# Fitting a nanobody around a helix lysine

A lysine projects from a helix of 3-hydroxyacyl-CoA dehydrogenase from Bacilli, with a glutamate next door and a phenylalanine one turn away. This patch is the target for our nanobody binder. Every complex here is a computer model, so the binding outcomes are predictions too, with nothing measured.

Target: MDKQWVILKDHVQDEWLDYNGHMNDAEYARVFSWAGFNWMKEVGFNDAFRRKHQYTIFTLESHICYLAEMKPNEAFEVSLQVLDYDKKRVHFFFQLFGSNGKRAATCEQILMGMDQKQRRPAPFPHELFEKIKHLAEQQAGLPRPKEVGQTIGIRRKDKQKDH

Starting nanobody: EVQLVESGGGLVQPGGSLRLSCAASGFDFSYHFMSWVRQAPGKGLEWVATIGFIYNNTDYVDSVKGRFTISRDNAKKSLYLQMNSLRAEDTAVYYCAKVKRGGYYGDFDYRGQGTLVTVSS

Folding the sequences together gives this model.
Amino acid sequence: MDKQWVILKDHVQDEWLDYNGHMNDAEYARVFSWAGFNWMKEVGFNDAFRRKHQYTIFTLESHICYLAEMKPNEAFEVSLQVLDYDKKRVHFFFQLFGSNGKRAATCEQILMGMDQKQRRPAPFPHELFEKIKHLAEQQAGLPRPKEVGQTIGIRRKDKQKDH
Amino acid sequence: EVQLVESGGGLVQPGGSLRLSCAASGFDFSYHFMSWVRQAPGKGLEWVATIGFIYNNTDYVDSVKGRFTISRDNAKKSLYLQMNSLRAEDTAVYYCAKVKRGGYYGDFDYRGQGTLVTVSS
Repeated sequence: MDKQWVILKDHVQDEWLDYNGHMNDAEYARVFSWAGFNWMKEVGFNDAFRRKHQYTIFTLESHICYLAEMKPNEAFEVSLQVLDYDKKRVHFFFQLFGSNGKRAATCEQILMGMDQKQRRPAPFPHELFEKIKHLAEQQAGLPRPKEVGQTIGIRRKDKQKDH
Repeated sequence: EVQLVESGGGLVQPGGSLRLSCAASGFDFSYHFMSWVRQAPGKGLEWVATIGFIYNNTDYVDSVKGRFTISRDNAKKSLYLQMNSLRAEDTAVYYCAKVKRGGYYGDFDYRGQGTLVTVSS
């Protein structure tokens, strides 16, 4: 398991539990949102930067695969991989790892840069674009996780064989 | 049992320098954003500086930019604030703070007891 891009480390909190005593599905999304926010802080995309550039970033799409349950107080880490980018969009893949290297969930996201004055898509400011490019270059050798590009649906063997 | 213990405060003349230290324990220091916040006499808390843990990216309140430098040593689980060109308005109790989940730089879930910095002639 490659942990080089751990962006969040924590433990499952008691208030995140559902009726079954496991981490509620909505809390996985909150954790992935916090992981994305941690990345933004690390690259300097803060309030001052947003005001200087009159620029923000919206999540356009999010797809979560739930792979294993998470228990009370279970330690976890979240990793971040850049799958793709262009001038105004970035394609992130997050993985949640619980105890013993258990991969508990994934989150695939498309983020879009936005001009706040015109309220429309716009290229990333140069400083931010270069940091996205740098991260993508550092990660170029990483394998593409199998959940990338999955659509919601019932998986049947005959459909998978038909390619 | 998160613990944050600040030290290095004291009395200094305007234009002088101090280096604050914070010893951290009870959490995985290397995976958390860390901040310095301060409270001047009779005032609320003010965020001063933050340092990240992936790129060690730093950010500062405008009033201290160019004068203060935040740094960390993950092996020693320590946070530092080098304060140069001190001014009377820098007089405050300085707190080491652990930034909370999903929180902005001044949002913390733990802080220490603080160390007093007095800048006076």

Numbering runs sequentially along each chain, without an antibody scheme. Each round changes the baseline, meaning the best design so far.

## Round 1: Phe53 to Met

In the binder's CDR2 loop, Phe53 only grazes the target's Leu8, Asn38 and Glu42. With Met there, predicted binding matches the baseline. Met53 rests against target Ile7 and makes a backbone hydrogen bond to Glu42, apparently an even trade, so Phe stays.

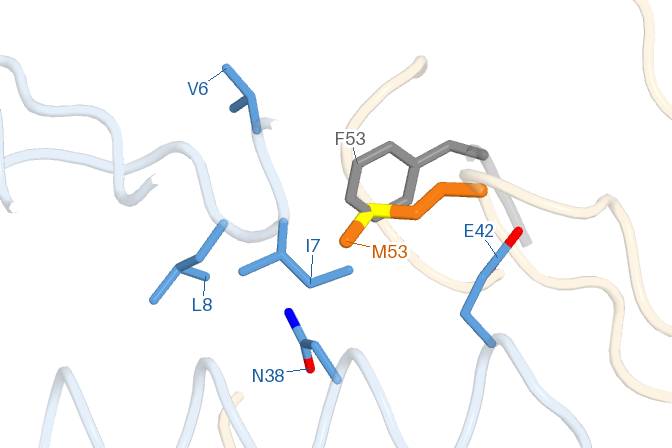
Phe53 to Met, with the old side chain gray, the new one orange, and target residues including Ile7 and Glu42 blue. The close-ups each come from a single predicted structure, whose polar contacts are dashed; the text follows the consensus of the predictions, so the two can differ.

## Round 2: Phe33 to Glu

Phe33, in CDR1, lies against the target's Asn38, Lys41 and Glu42. Introducing Glu has little effect on modelled binding. It forms a salt bridge with Lys41, which may offset the lost ring contacts. The change is not kept.

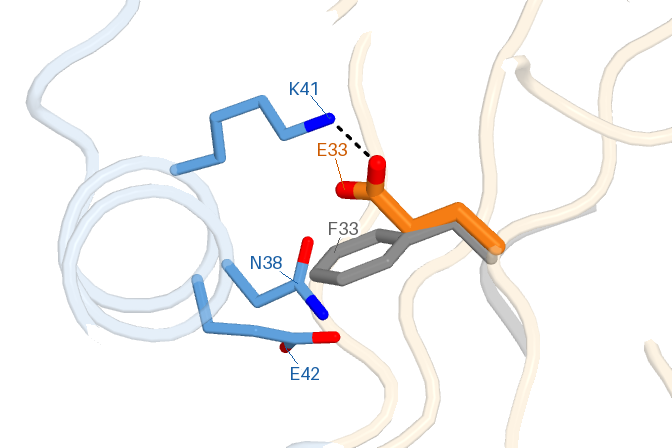
Phe33 to Glu, beside target Asn38, Lys41 and Glu42.

## Round 3: Phe53 to Ile

Ile now replaces the ring that skims target Leu8, Asn38 and Glu42. Binding should be about the same, according to the model. Like Met, Ile makes a backbone hydrogen bond to Glu42, suggesting that the choice of hydrophobic side chain matters little here. Phe remains.

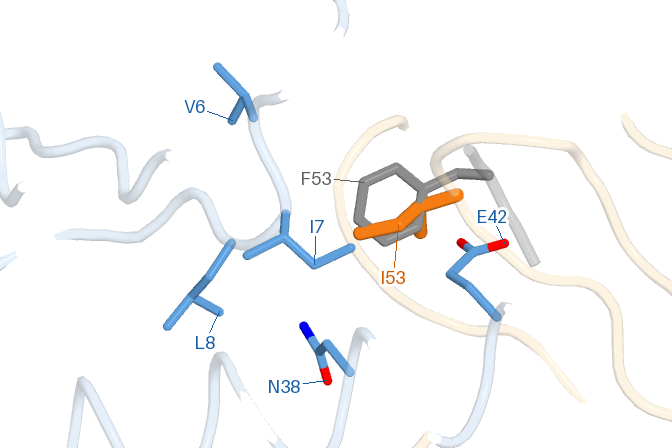
Phe53 to Ile, near target Leu8, Asn38 and Glu42.

## Round 4: Gly103 to Gln, Tyr104 to Asp

In CDR3, Gly103 makes a backbone hydrogen bond to target Lys41, while Tyr104 touches target Phe37, Asn46 and Asp47. The pair leaves predicted affinity near baseline and is dropped. Gln103 keeps the bond. Asp104 gives up Phe37 and forms a salt bridge with target Arg50, but sits near the negative Asp47, so gains and losses may cancel.

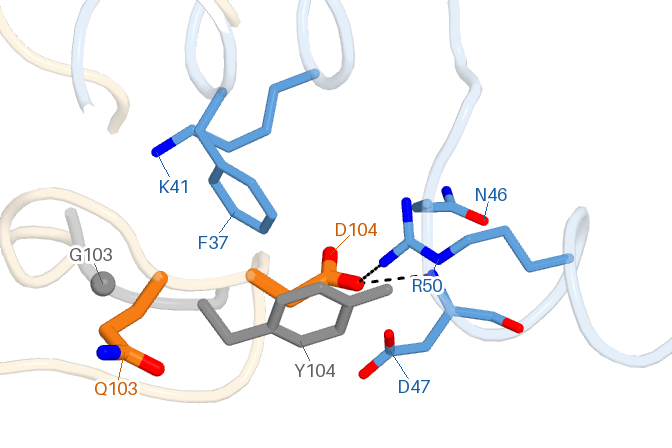
Gly103 to Gln and Tyr104 to Asp, with target Lys41, Asp47 and Arg50.

## Round 5: Phe33 to Asn, Arg101 to Tyr

The binder's Phe33 covers the helix around Lys41, and its Arg101, in CDR3, pairs with target Asp10 while touching Gln13 and Trp34. This variant is predicted to underperform the baseline badly. It cannot be placed reliably, so its contacts are unknown. Losing the salt bridge is a plausible cause, but neither change is tested alone.

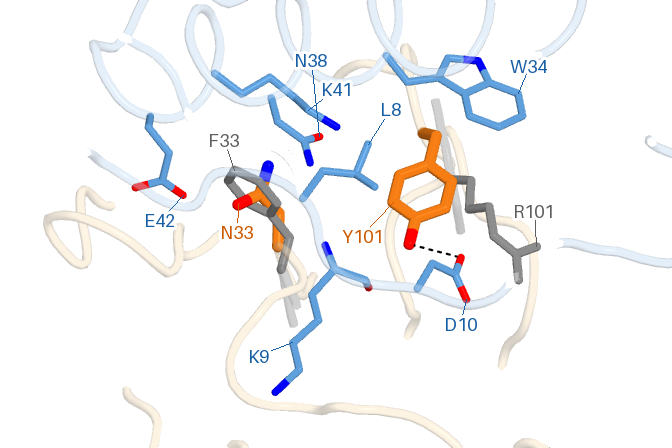
Phe33 to Asn and Arg101 to Tyr, with target Asp10, Trp34 and Lys41.

## Round 6: Asp28 to Leu, Ile54 to His

Asp28 in CDR1 has no consistent partner, while Ile54 in CDR2 leans on target Val6 and Ile7. Together, the changes hardly affect computed binding. Leu28 reaches target Lys9 and His11, and His54 shifts to Trp5 and Glu42, hydrogen bonding to both. The new contacts seem only to replace the old, and the baseline stands.

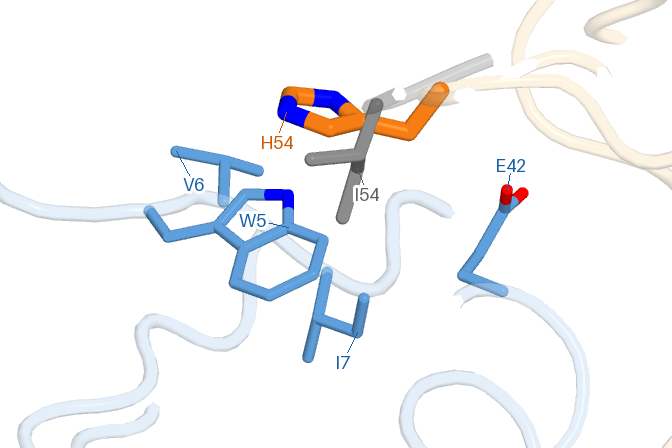
Ile54 to His, among target Trp5, Val6, Ile7 and Glu42.

## Round 7: Tyr104 to Pro

Pro replaces the binder's ring lying against target Phe37, Asn46 and Asp47. Binding is expected to be much the same. Pro104 merely brushes Phe37, which suggests that Tyr gains little from its contacts. The starting design remains the baseline.

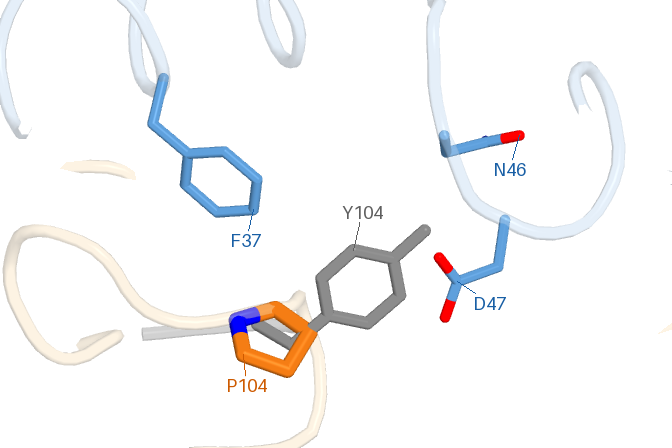
Tyr104 to Pro, by target Phe37, Asn46 and Asp47.

## Round 8: Gly102 to Glu, Tyr104 to Phe

In CDR3, Gly102 scarcely reaches target Trp34 and Phe37, and Tyr104 meets Phe37, Asn46 and Asp47. The two changes raise predicted affinity and become the new baseline.

Glu102 lies against Trp34 and Phe37, while Phe104 adds target Met40 and Phe45. The longer side chain may fill a gap, and a ring without a hydroxyl may settle better among nonpolar neighbours. Either or both could explain the gain.

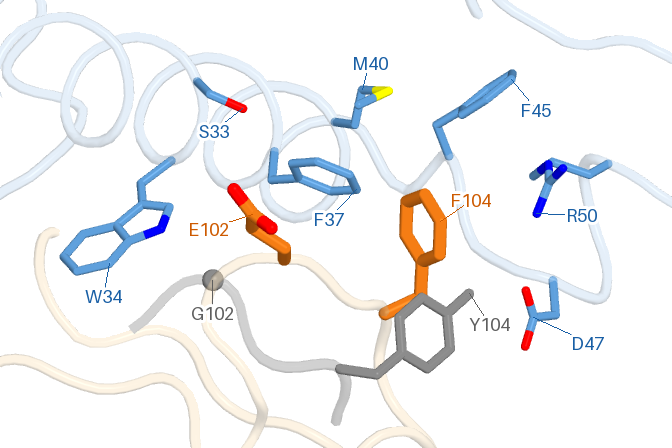
Gly102 to Glu and Tyr104 to Phe, with target Trp34, Phe37, Met40 and Phe45.

## Round 9: Tyr55 to Phe

Tyr55, in CDR2, sits against target Trp5 and hydrogen bonds to it and to the Val6 backbone. Phe falls short of the baseline in predicted binding. It still touches Trp5 and gains a backbone bond to target Glu42, but both earlier bonds vanish, as does binder Ile54's contact with Val6. The hydroxyl probably helps anchor this loop.

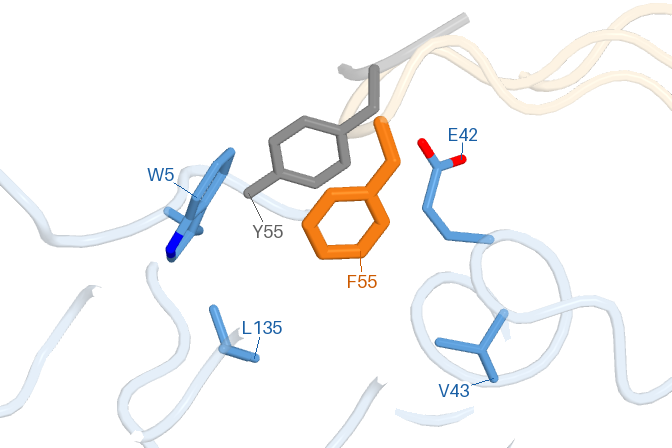
Tyr55 to Phe near target Trp5 and Glu42, with the old binder laid onto the new pose.

## Round 10: Gly103 to Glu

The binder's Gly103 holds target Lys41 through its backbone. Putting Glu here severely impairs modelled binding. The hydrogen bond survives, so the contacts do not explain the drop.

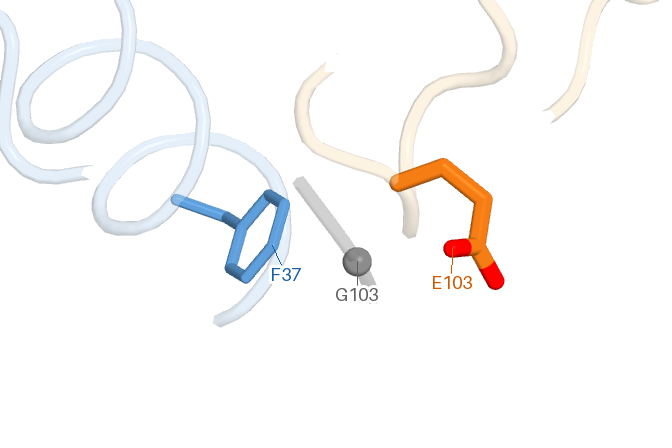
Gly103 to Glu, beside target Phe37.

## Round 11: Gly103 to Tyr

The same glycine, bonded to target Lys41, becomes an uncharged aromatic. Binding is expected to be far weaker. The bond again persists, and charge cannot explain both results. Perhaps this version of the loop needs glycine's small size or flexibility; Gln was tolerated in round 4, but with different neighbours.

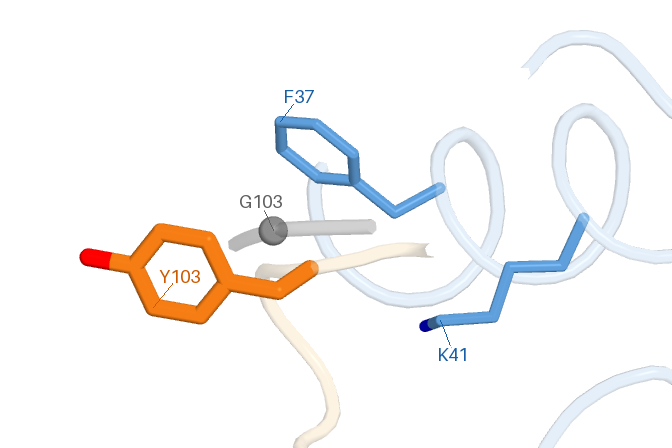
Gly103 to Tyr, beside target Phe37 and Lys41.

## Round 12: Tyr31 to Arg

Tyr31, in CDR1, rests on the target strand at Lys9 and Asp10. Arg lowers predicted affinity. It keeps only Lys9, and binder Phe104 loses touch with target Phe45. A neutral ring may suit the lysine better than another positive charge does.

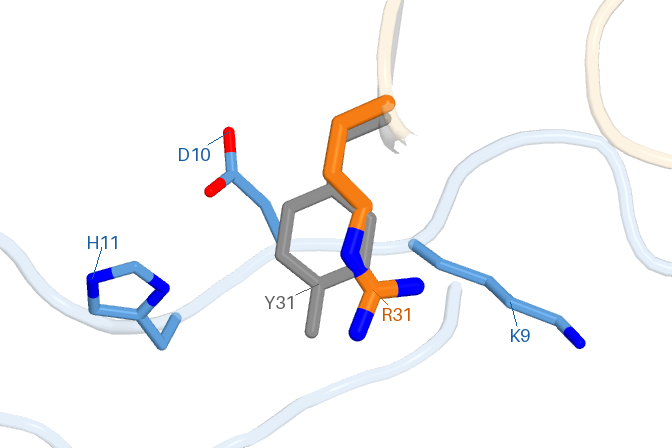
Tyr31 to Arg, along target Lys9, Asp10 and His11.

## Round 13: Gly103 to Ser, Phe104 to Trp

The binder's Gly103 bonds to target Lys41, and its Phe104 nestles among Phe37, Met40, Phe45 and Asn46. In the prediction, this pair trails the baseline by a wide margin. Those contacts all persist, and Trp104 adds target Asp47 and Arg50. The extra bulk may strain the loop, though the contacts show no clear cause.

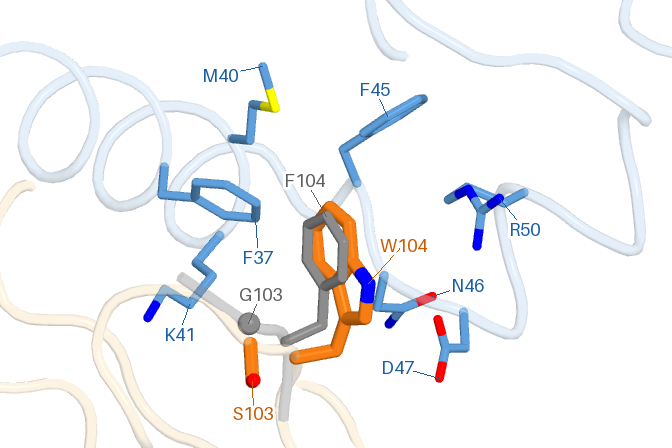
Gly103 to Ser and Phe104 to Trp, with target Phe37, Met40, Lys41 and Phe45.

## Round 14: Asn57 to Thr

Asn57, in CDR2, hydrogen bonds to target Glu42. Introducing Thr improves predicted binding, and the change joins the baseline. Thr57 keeps the bond, while binder Tyr55 gains contact with target Val6. The branched, less flexible side chain may steady the loop.

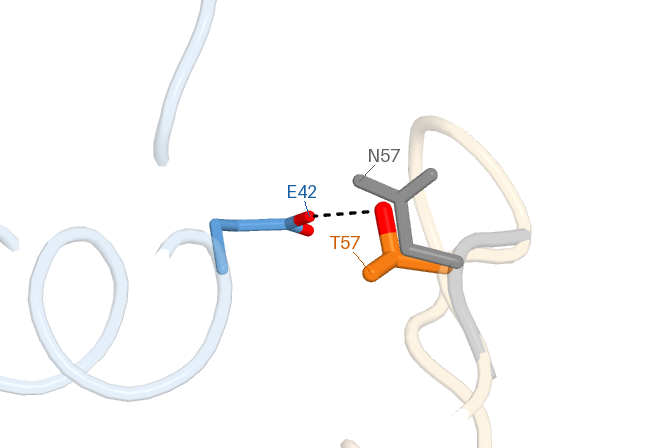
Asn57 to Thr, next to target Glu42.

## Round 15: Gly103 to Ser

Ser alone now replaces the binder glycine that bonds to target Lys41. The model says binding should be weaker, so Gly stays. The backbone bond is intact, again hinting at a cost in loop shape that the contacts do not reveal.

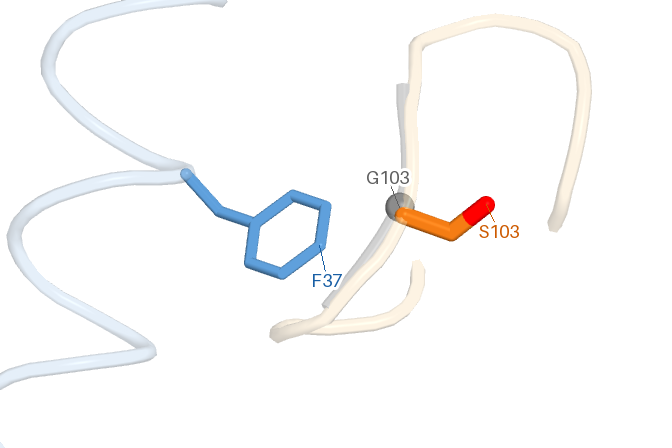
Gly103 to Ser, beside target Phe37.

## What this target wants

The best design carries Asn57 to Thr, Gly102 to Glu and Tyr104 to Phe. Its predicted binding is far better than the starting design's, and its interface is modelled with confidence.

Final nanobody: EVQLVESGGGLVQPGGSLRLSCAASGFDFSYHFMSWVRQAPGKGLEWVATIGFIYNTTDYVDSVKGRFTISRDNAKKSLYLQMNSLRAEDTAVYYCAKVKREGFYGDFDYRGQGTLVTVSS

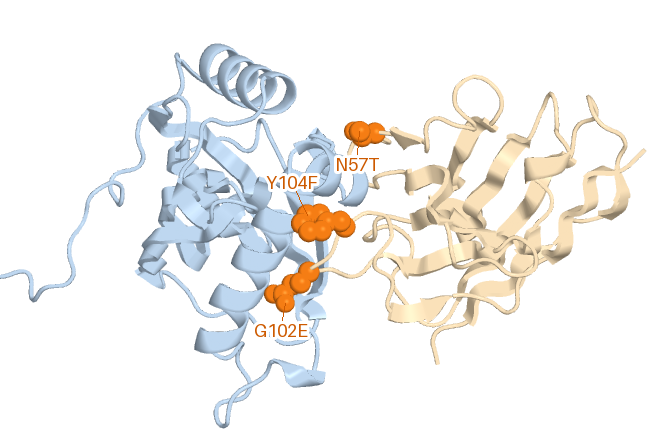
The final complex, with the target pale blue, the binder pale orange and the changed side chains as orange spheres.

The predictions favor a CDR3 that holds target Lys41 with backbone hydrogen bonds and covers the nonpolar surface nearby. The binder's Glu102 and Phe104, favored as a pair, span target Trp34, Phe37, Met40 and Phe45. Its Arg101 supplies a positive partner for Asp10, while its Phe33 and Tyr105 flank Lys41.

Elsewhere on the binder, they favor Tyr31's ring against target Lys9, Tyr55 with its hydroxyl near Trp5 and Val6, and a small polar Thr57 bonded to Glu42. Binder position 53 accepts several hydrophobic side chains.

The models argue against Arg at 31, Phe at 55, and Asn33 combined with Tyr101. Above all, once Glu102 and Phe104 are in place, they favor leaving the glycine between them alone.